# Nanobody recognition of a Bacteroidota methionine aminopeptidase 2: notes on the interface

## The target surface and the starting contacts

The binder covers a mostly apolar strand surface on the target, bordered by loops that carry acidic, aromatic and backbone-exposed polar groups. The target is methionine aminopeptidase 2 from Bacteroidota, possibly one domain of it; enzymes of this family remove the initiator methionine from new proteins. The binder is a nanobody. Structures and outcomes alike are computed: nothing here has been measured at the bench, and each effect on binding is a model's estimate.

Target sequence: MVDASKNILLSAISRIKGGIRINEIGHYIETEARKKGYLVIKNLGGHGLGKALHEEPFDLLNYKDPNDKRRFRKGTVVAIETFINTHSTLAIEQADGFTLLGNKGGFAVQHEHTLVVTDDKPIILTAVD

Starting nanobody sequence: QVQLVETGGGLVQPGGSLKLSCAASGSISSFYSVGWYRQAPGKQRELVATMLRRRPPLSEDSVKGRFTISRDNAKNTVYLQMNSLKPEDTAVYYCNARPYGQPFNGYWGQGTQVTVSS

Predicted complex (target, then binder):
Amino acid sequence: MVDASKNILLSAISRIKGGIRINEIGHYIETEARKKGYLVIKNLGGHGLGKALHEEPFDLLNYKDPNDKRRFRKGTVVAIETFINTHSTLAIEQADGFTLLGNKGGFAVQHEHTLVVTDDKPIILTAVD
Amino acid sequence: QVQLVETGGGLVQPGGSLKLSCAASGSISSFYSVGWYRQAPGKQRELVATMLRRRPPLSEDSVKGRFTISRDNAKNTVYLQMNSLKPEDTAVYYCNARPYGQPFNGYWGQGTQVTVSS
Repeated sequence: MVDASKNILLSAISRIKGGIRINEIGHYIETEARKKGYLVIKNLGGHGLGKALHEEPFDLLNYKDPNDKRRFRKGTVVAIETFINTHSTLAIEQADGFTLLGNKGGFAVQHEHTLVVTDDKPIILTAVD
Repeated sequence: QVQLVETGGGLVQPGGSLKLSCAASGSISSFYSVGWYRQAPGKQRELVATMLRRRPPLSEDSVKGRFTISRDNAKNTVYLQMNSLKPEDTAVYYCNARPYGQPFNGYWGQGTQVTVSS
């Protein structure tokens, strides 16, 4: 369901603050998706923002990379993106330059928010009432 | 801007082997991912194998154990070793390199034809 992706994103965001490991948020996203019978797309992810469209931290994954020791830092701006799918774990770009297919088909849902990392609750810049 | 050029395709009998190379015009060592994709006529592009930064290689189930992706960062080159080739592996094979985890921010080669036929 579309609501699952949105709820997982918001719940993951609520756990983000300075000093939290990036891969623990990825782990949380995958764990919550699996509880609902979904998979995460593993070759897409979120990133930092700033003076450049893409800045550190890169590779804000929807799963735990056990070699990723990075932590969120207070004052950084990040895009957190959830990519869940019913059947696939990899996204395949098509030659038309705008179509994505799952490697095993299925239905995909993507949600994202841009936020500022704080010492407590993040400030969601893309929130809608 | 990075240019990618694939080489090593050709005609091979079933059970044979080929090694594809993808030469990049600049450094791709820090890229989010590199990968090999294929597309047969009238079909959609599919993943063959990919290597995300700091991650072990991932392969599509249909080629797992037969195809191996690797890279040589000093040469800015990505490889695909293809063993035990089958007629269903016939396709144009494309190299892809993505600097970031967002879609459609990567670079694609022009492709190399692999034909598996007796």

Residue numbers run sequentially along each chain as shown, not by an antibody scheme.

In the starting model, binder Phe104 in CDR3 lies against target Glu93, Gly97, Phe98, Thr99 and Leu100, and its backbone hydrogen-bonds to Glu93. Binder Arg98 forms a salt bridge with the same glutamate. CDR1 and CDR2 reach the target loops around Asn43, Asp59 and Asp65, while the binder's framework residues Tyr37, Gln44, Arg45 and Leu47 line the strand edge.

## The CDR2 edge

The first variant carries Arg54Leu. In the starting design, which is the current lead, Arg54 sits in CDR2 close to target Arg70, a pairing of like charges. Once Arg54Leu is introduced, the binder is predicted to become neither tighter nor weaker, and the lead stays as it was. Leu54 finds no steady partner on the target. Relief from the repulsion, without any new contact, may account for the small effect.

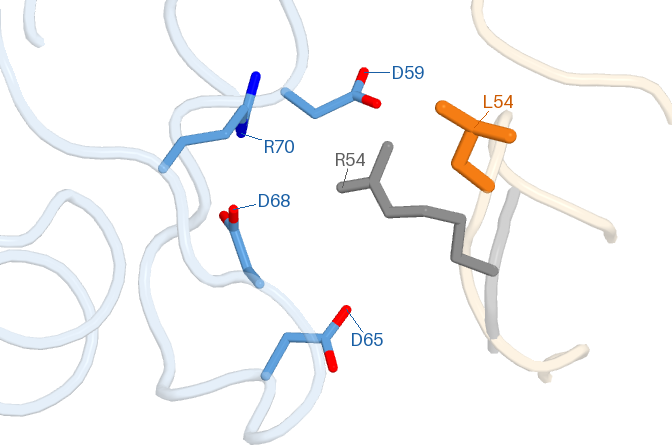
Close-up of Arg54Leu near target Asp59, Asp65, Asp68 and Arg70, with the old side chain gray, the new one orange and the target residues blue. Throughout, dashed lines are the polar contacts of just the one model drawn; the discussion ignores those that don't recur across predictions.

## CDR1 and the CDR3 loop

The next variant combines Tyr32Val in CDR1 with Tyr100Gly and Pro103Asn in CDR3. Tyr32 packs against target Asn43, Asp59 and Leu61; Tyr100 against His54 and Phe58; Pro103 against Leu44 and Leu100. According to the prediction, this variant binds the target far worse than the current lead, which is retained. The model finds no reliable placement for it, so no new contacts can be read. The trio removes much apolar surface at once, a plausible cost, but the shares cannot be separated.

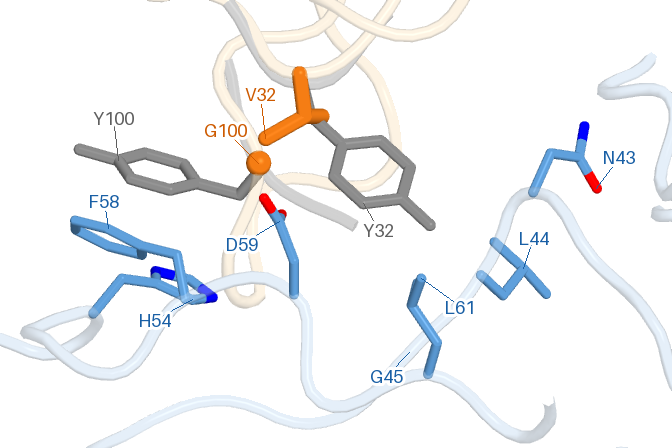
Close-up of Tyr32Val and Tyr100Gly, laid onto the earlier design's pose, with target Asn43, Leu44, Gly45, His54, Phe58, Asp59 and Leu61.

Three CDR3 substitutions follow together: Arg98Gly, Gly101Pro and Phe104Leu. Arg98 bridges to target Glu93 and hydrogen-bonds to the backbone of Asn43. Gly101 shares a backbone-to-backbone hydrogen bond with target Gly45, and Phe104 holds the apolar strand contacts described above. Predicted affinity annotation (Arg98Gly, Gly101Pro, Phe104Leu): large decline from the current lead, which is unchanged. The modelled position is again too uncertain to assign contacts. Losing the positive charge opposite Glu93 is one likely contributor among the three.

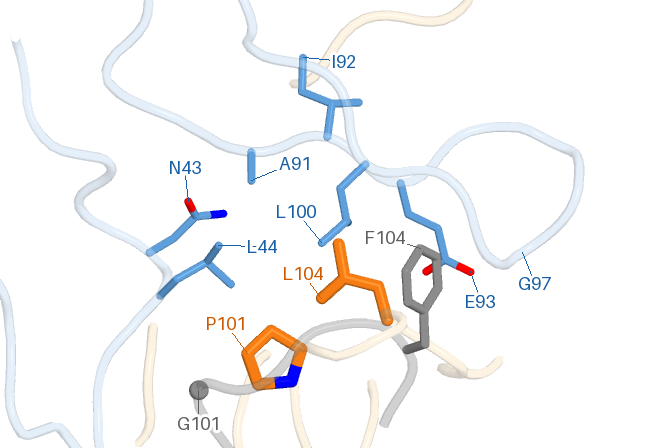
Close-up of Gly101Pro and Phe104Leu with target Asn43, Leu44, Ala91, Ile92, Glu93, Gly97 and Leu100.

Another variant pairs Tyr100Arg with Phe104Tyr. Tyr100 still rests on target His54 and Phe58, and Phe104 on the strand around Thr99 and Leu100. Predicted annotation for Tyr100Arg with Phe104Tyr: strongly affinity-reducing. The lead does not change, and the model offers no dependable contacts for either new side chain. A charge at 100 and an added hydroxyl at 104 may both be costly beside apolar target groups, though neither is tested alone.

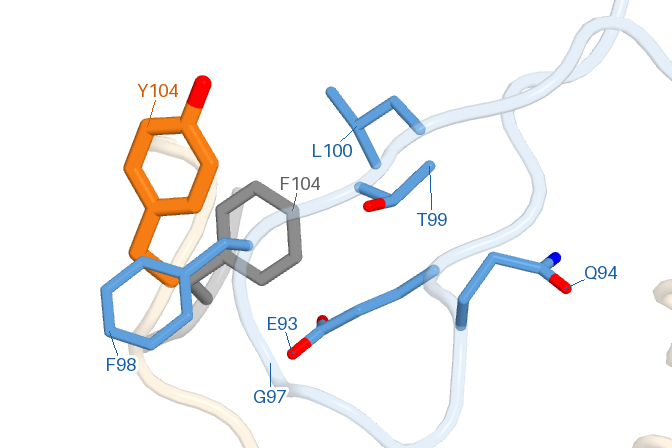
Close-up of Phe104Tyr with target Glu93, Gln94, Gly97, Phe98, Thr99 and Leu100.

Leu52Phe and Arg55Ser in CDR2 are then joined with Phe104Met in CDR3. Leu52 packs on target Asn43; Arg55 packs on Tyr63 and Asp65, hydrogen-bonds to Tyr63 and forms a salt bridge with Asp65; Phe104 keeps its broad strand contact. Once these three are introduced, the binder is predicted to become weaker, by a plain margin, and the lead stands. Phe52 still packs on Asn43, Ser55 keeps only a hydrogen bond to Asp65, and Met104 touches Phe98 alone. Binder Arg98 and Gln102 also lose hydrogen bonds, to the Asn43 backbone and to His54. The thinner contacts at 55 and 104 fit the decline, without dividing it between them.

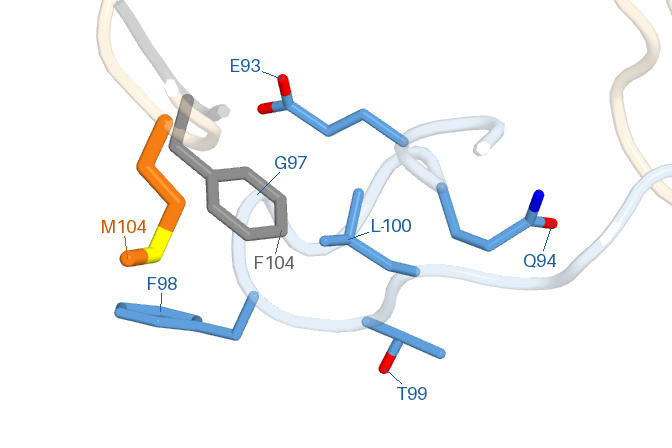
Close-up of Phe104Met with target Glu93, Gln94, Gly97, Phe98, Thr99 and Leu100.

A single CDR3 substitution comes next, Gln102Ser. Gln102 packs on target His47 and hydrogen-bonds to His54. According to the prediction, the Gln102Ser variant binds the target far better than the current lead, and so replaces it. Ser102 hydrogen-bonds to target His47 and Glu81, and its backbone pairs with that of Gly45. Binder Tyr100 now also packs on His47, while Arg45 exchanges one hydrogen bond for another, Leu47 loses Ile92 and Arg98 loses the Asn43 backbone. A small polar side chain seems to suit this pose, but the mixed gains and losses do not fully explain so large an effect.

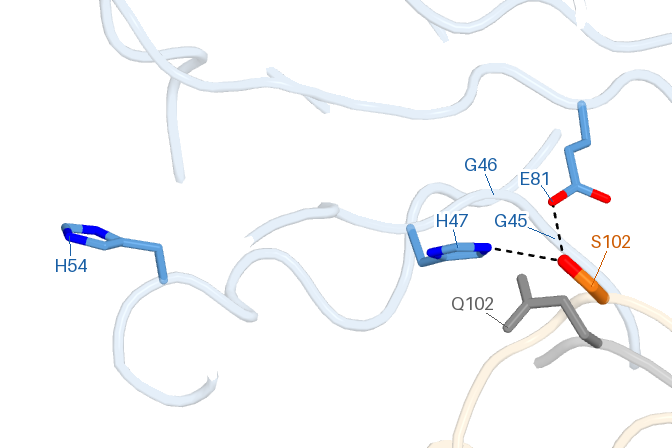
Close-up of Gln102Ser with target Gly45, Gly46, His47, His54 and Glu81.

## CDR2 beside CDR3

On the Ser102 background, Leu52Asp and Arg53Gln are introduced together in CDR2. Leu52 packs on target Asn43, and Arg53 now packs on Phe58, having bridged to Asp59 in the starting model. Predicted affinity annotation (Leu52Asp, Arg53Gln): large decline from the current lead, which is kept. No trustworthy pose emerges. The pair adds a negative charge and removes a positive one near acidic Asp59, which is probably unfavorable.

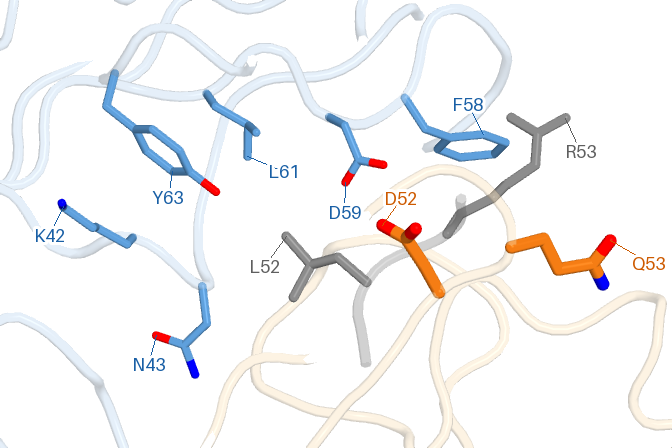
Close-up of Leu52Asp and Arg53Gln with target Lys42, Asn43, Phe58, Asp59, Leu61 and Tyr63.

The following variant has Thr50Tyr in CDR2 with Ser102Arg and Phe104Tyr in CDR3. Thr50 makes only marginal contact with target Asn43; Ser102 has the hydrogen bonds just described; Phe104 sits on the strand. Predicted annotation for Thr50Tyr, Ser102Arg and Phe104Tyr: strongly affinity-reducing. The lead is untouched, and the new contacts remain unresolved. Added bulk at all three positions may be poorly accommodated, but no single substitution can be blamed.

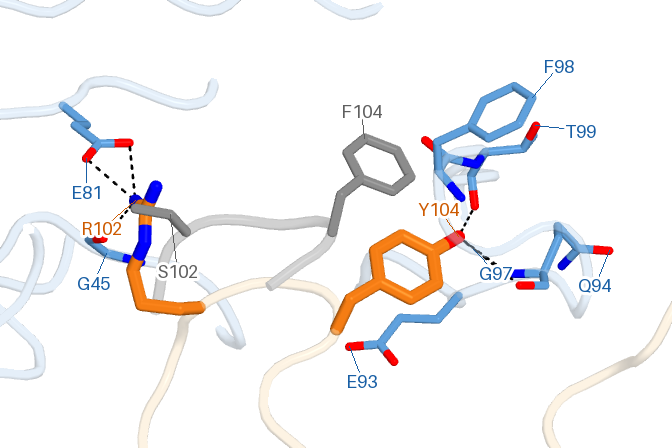
Close-up of Ser102Arg and Phe104Tyr with target Gly45, Glu81, Glu93, Gln94, Gly97, Phe98 and Thr99.

Arg53Tyr and Leu58Ala in CDR2 then appear with Phe104Gln in CDR3. Arg53 packs on target Phe58, Leu58 on Lys42 and Leu90, and Phe104 on its usual strand residues. Once this trio is introduced, the binder is predicted to become much weaker, and the lead remains in place. The model cannot seat the variant with confidence. Less apolar surface at 58 and 104 is a likely part of the loss.

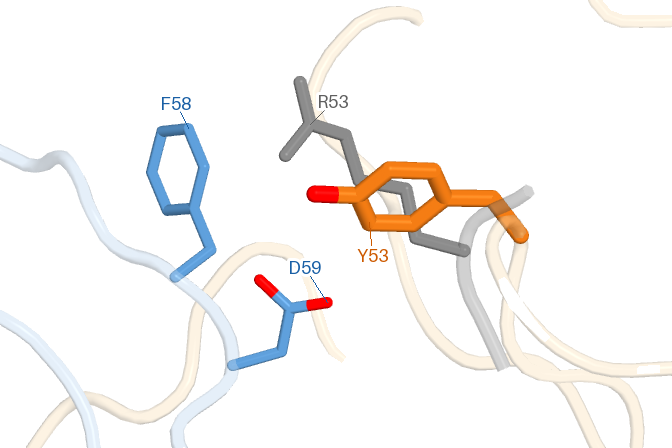
Close-up of Arg53Tyr, laid onto the earlier design's pose, with target Phe58 and Asp59.

## The loop margins and position 103

Ser30Arg in CDR1 is combined with Gly106Asn at the end of CDR3. Ser30 only grazes target Phe58, and Gly106 has no steady contact. According to the prediction, the Ser30Arg, Gly106Asn variant binds the target about as well as the current lead, so neither substitution is carried forward. Arg30 packs on Phe58 and Asn106 hydrogen-bonds to Glu93, but binder Arg45 gives up its hydrogen bond to the Glu93 backbone. These gains and losses may roughly cancel.

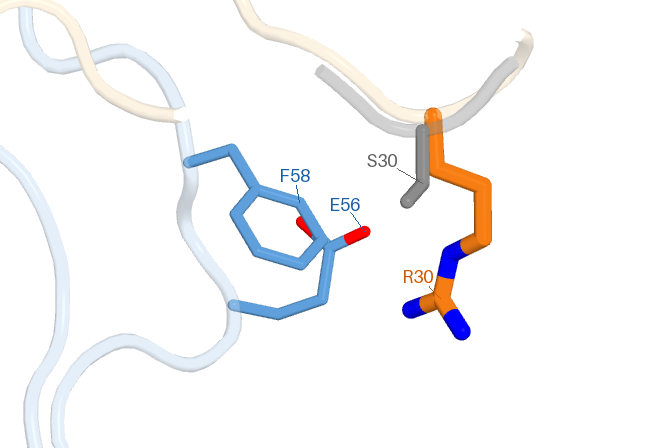
Close-up of Ser30Arg with target Glu56 and Phe58.

Pro103Arg is tested alone. In the current lead, Pro103 in CDR3 packs on target Phe83 and Leu100. Predicted affinity annotation (Pro103Arg): large decline from the current lead, which is retained. The variant has no well-defined placement. A charged side chain is likely a poor match for these apolar neighbors.

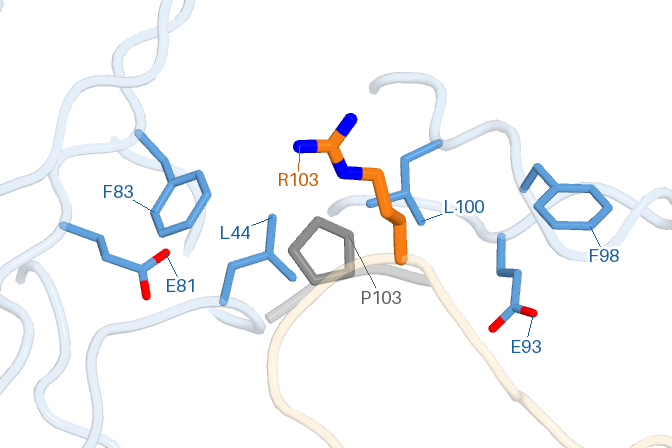
Close-up of Pro103Arg with target Leu44, Glu81, Phe83, Glu93, Phe98 and Leu100.

The same site changes again in Pro103Phe, now with Phe104Val beside it. Pro103 still meets Phe83 and Leu100, and Phe104 the strand from Glu93 to Leu100. Predicted annotation for Pro103Phe with Phe104Val: strongly affinity-reducing. The lead persists, with no contacts clear enough to interpret. Both new residues are apolar, so a mismatch of size is a more likely cause than polarity.

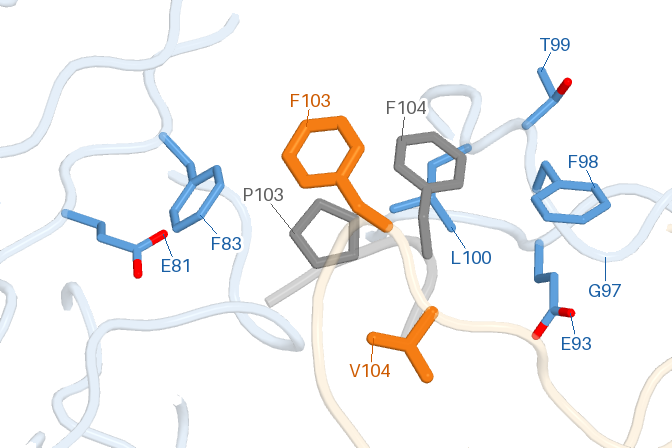
Close-up of Pro103Phe and Phe104Val with target Glu81, Phe83, Glu93, Gly97, Phe98, Thr99 and Leu100.

## Where CDR1 meets CDR3

Tyr32Phe in CDR1 is joined by Tyr100Asn and Gly101Thr in CDR3. Tyr32 packs on target Asn43, Leu44, Asp59 and Leu61 and hydrogen-bonds to the backbone of Asn43, Leu44 and Gly45. Tyr100 packs on His47, and Gly101 pairs with Gly45 through backbone atoms. Once all three are introduced, the binder is predicted to become tighter, and this variant becomes the current lead. The pose shifts. Phe32 keeps Asn43 and Leu61, Asn100 packs on Phe58, and Thr101 packs on Asn43, Leu44 and Asp59. Thr101 also hydrogen-bonds to the Gly45 backbone and, through both side chain and backbone, to Asp59. Its added polar contacts may help, but the gain belongs to the group.

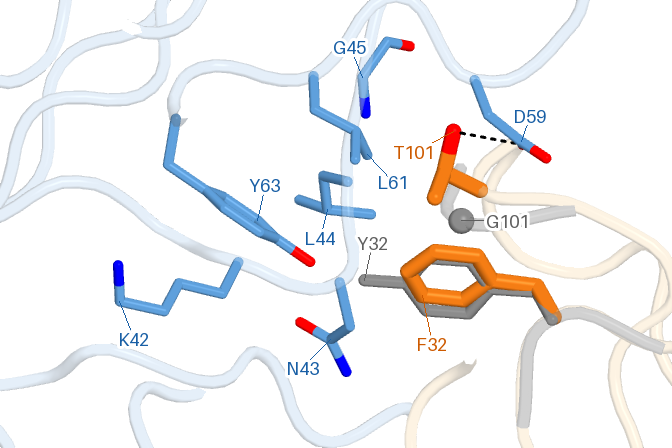
Close-up of Tyr32Phe and Gly101Thr, the old binder laid onto the new pose, with target Lys42, Asn43, Leu44, Gly45, Asp59, Leu61 and Tyr63.

Phe32Tyr restores the original residue in this new pose. Phe32 packs on target Asn43 and Leu61. According to the prediction, the Phe32Tyr variant binds the target no differently from the current lead, so Phe32 stays. Tyr32 keeps both packing contacts and adds hydrogen bonds to Tyr63 and the Lys42 backbone, while binder Leu52 loses Asn43. The shared aromatic ring may matter more here than the hydroxyl.

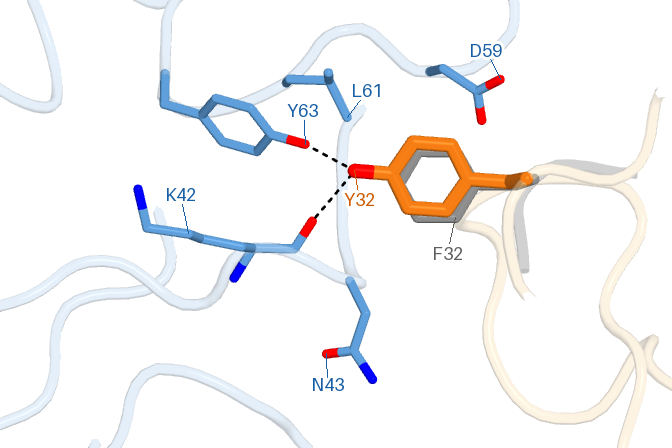
Close-up of Phe32Tyr with target Lys42, Asn43, Asp59, Leu61 and Tyr63.

## Positions 54 and 102

Arg54Asn in CDR2 is paired with Ser102Gln in CDR3. In the shifted pose, Arg54 bridges to target Asp65 and packs on Asn67, whereas Ser102 has only slight contact with His47, His54 and Glu93. Predicted affinity annotation (Arg54Asn, Ser102Gln): improvement over the current lead, and both substitutions are carried forward. Asn54 packs on and hydrogen-bonds to Asp65 and Asn67. Gln102 packs on His47, His54 and Phe58, and hydrogen-bonds to His54 and the Gly45 backbone. Gln102's longer polar side chain probably recovers contact that serine lacks in this pose, though the separate contributions are unknown.

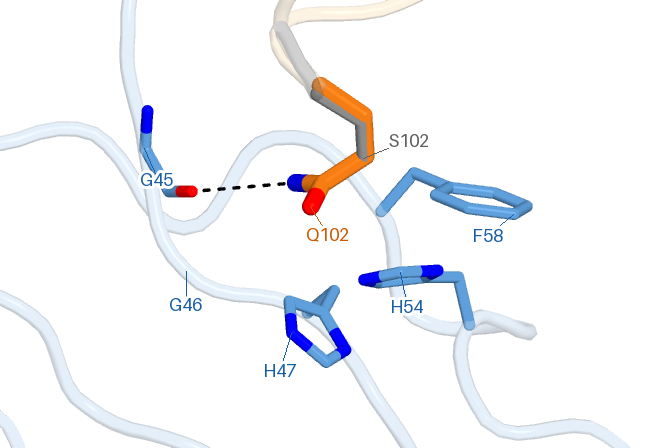
Close-up of Ser102Gln with target Gly45, Gly46, His47, His54 and Phe58.

## The assembled interface

This last variant is the overall best, predicted to bind far better than the starting design. It differs from the start by Tyr32Phe, Arg54Asn, Tyr100Asn and Gly101Thr; position 102 is glutamine again.

Overall best nanobody sequence: QVQLVETGGGLVQPGGSLKLSCAASGSISSFFSVGWYRQAPGKQRELVATMLRNRPPLSEDSVKGRFTISRDNAKNTVYLQMNSLKPEDTAVYYCNARPNTQPFNGYWGQGTQVTVSS

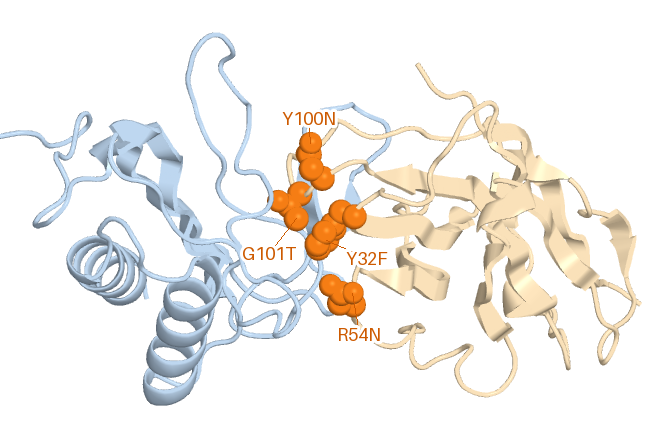
The whole final complex, with the target pale blue, the binder pale orange and the side chains that differ from the start shown as orange spheres.

## What this target wants from a binder

The predictions favor an apolar CDR3 core. Keep phenylalanine at 104 against the target strand: leucine, tyrosine, methionine, glutamine and valine all occur in weaker variants, though always with other changes. Keep proline at 103, where arginine alone is predicted to be very costly; asparagine and phenylalanine also fail there, in combinations.

Around the rim, charge and polarity should match the target. Arg98 faces Glu93, and Arg53 bridges to Asp59 in the final model; variants that replace either are predicted to be much weaker, but none isolates the position. An aromatic residue suits position 32, where phenylalanine and tyrosine perform alike in the shifted pose. Threonine at 101 and asparagine at 100 and 54 belong to favorable combinations, so their individual worth stays open. Leucines at 52 and 58 supply apolar contact and are best left alone until tested singly.

Position 102 teaches caution: serine is favored in the early pose, yet glutamine returns in a better variant after the pose shifts. Its best side chain appears to depend on its surroundings. Above all, avoid charge against the apolar patch at 103, and retest a position when the pose moves.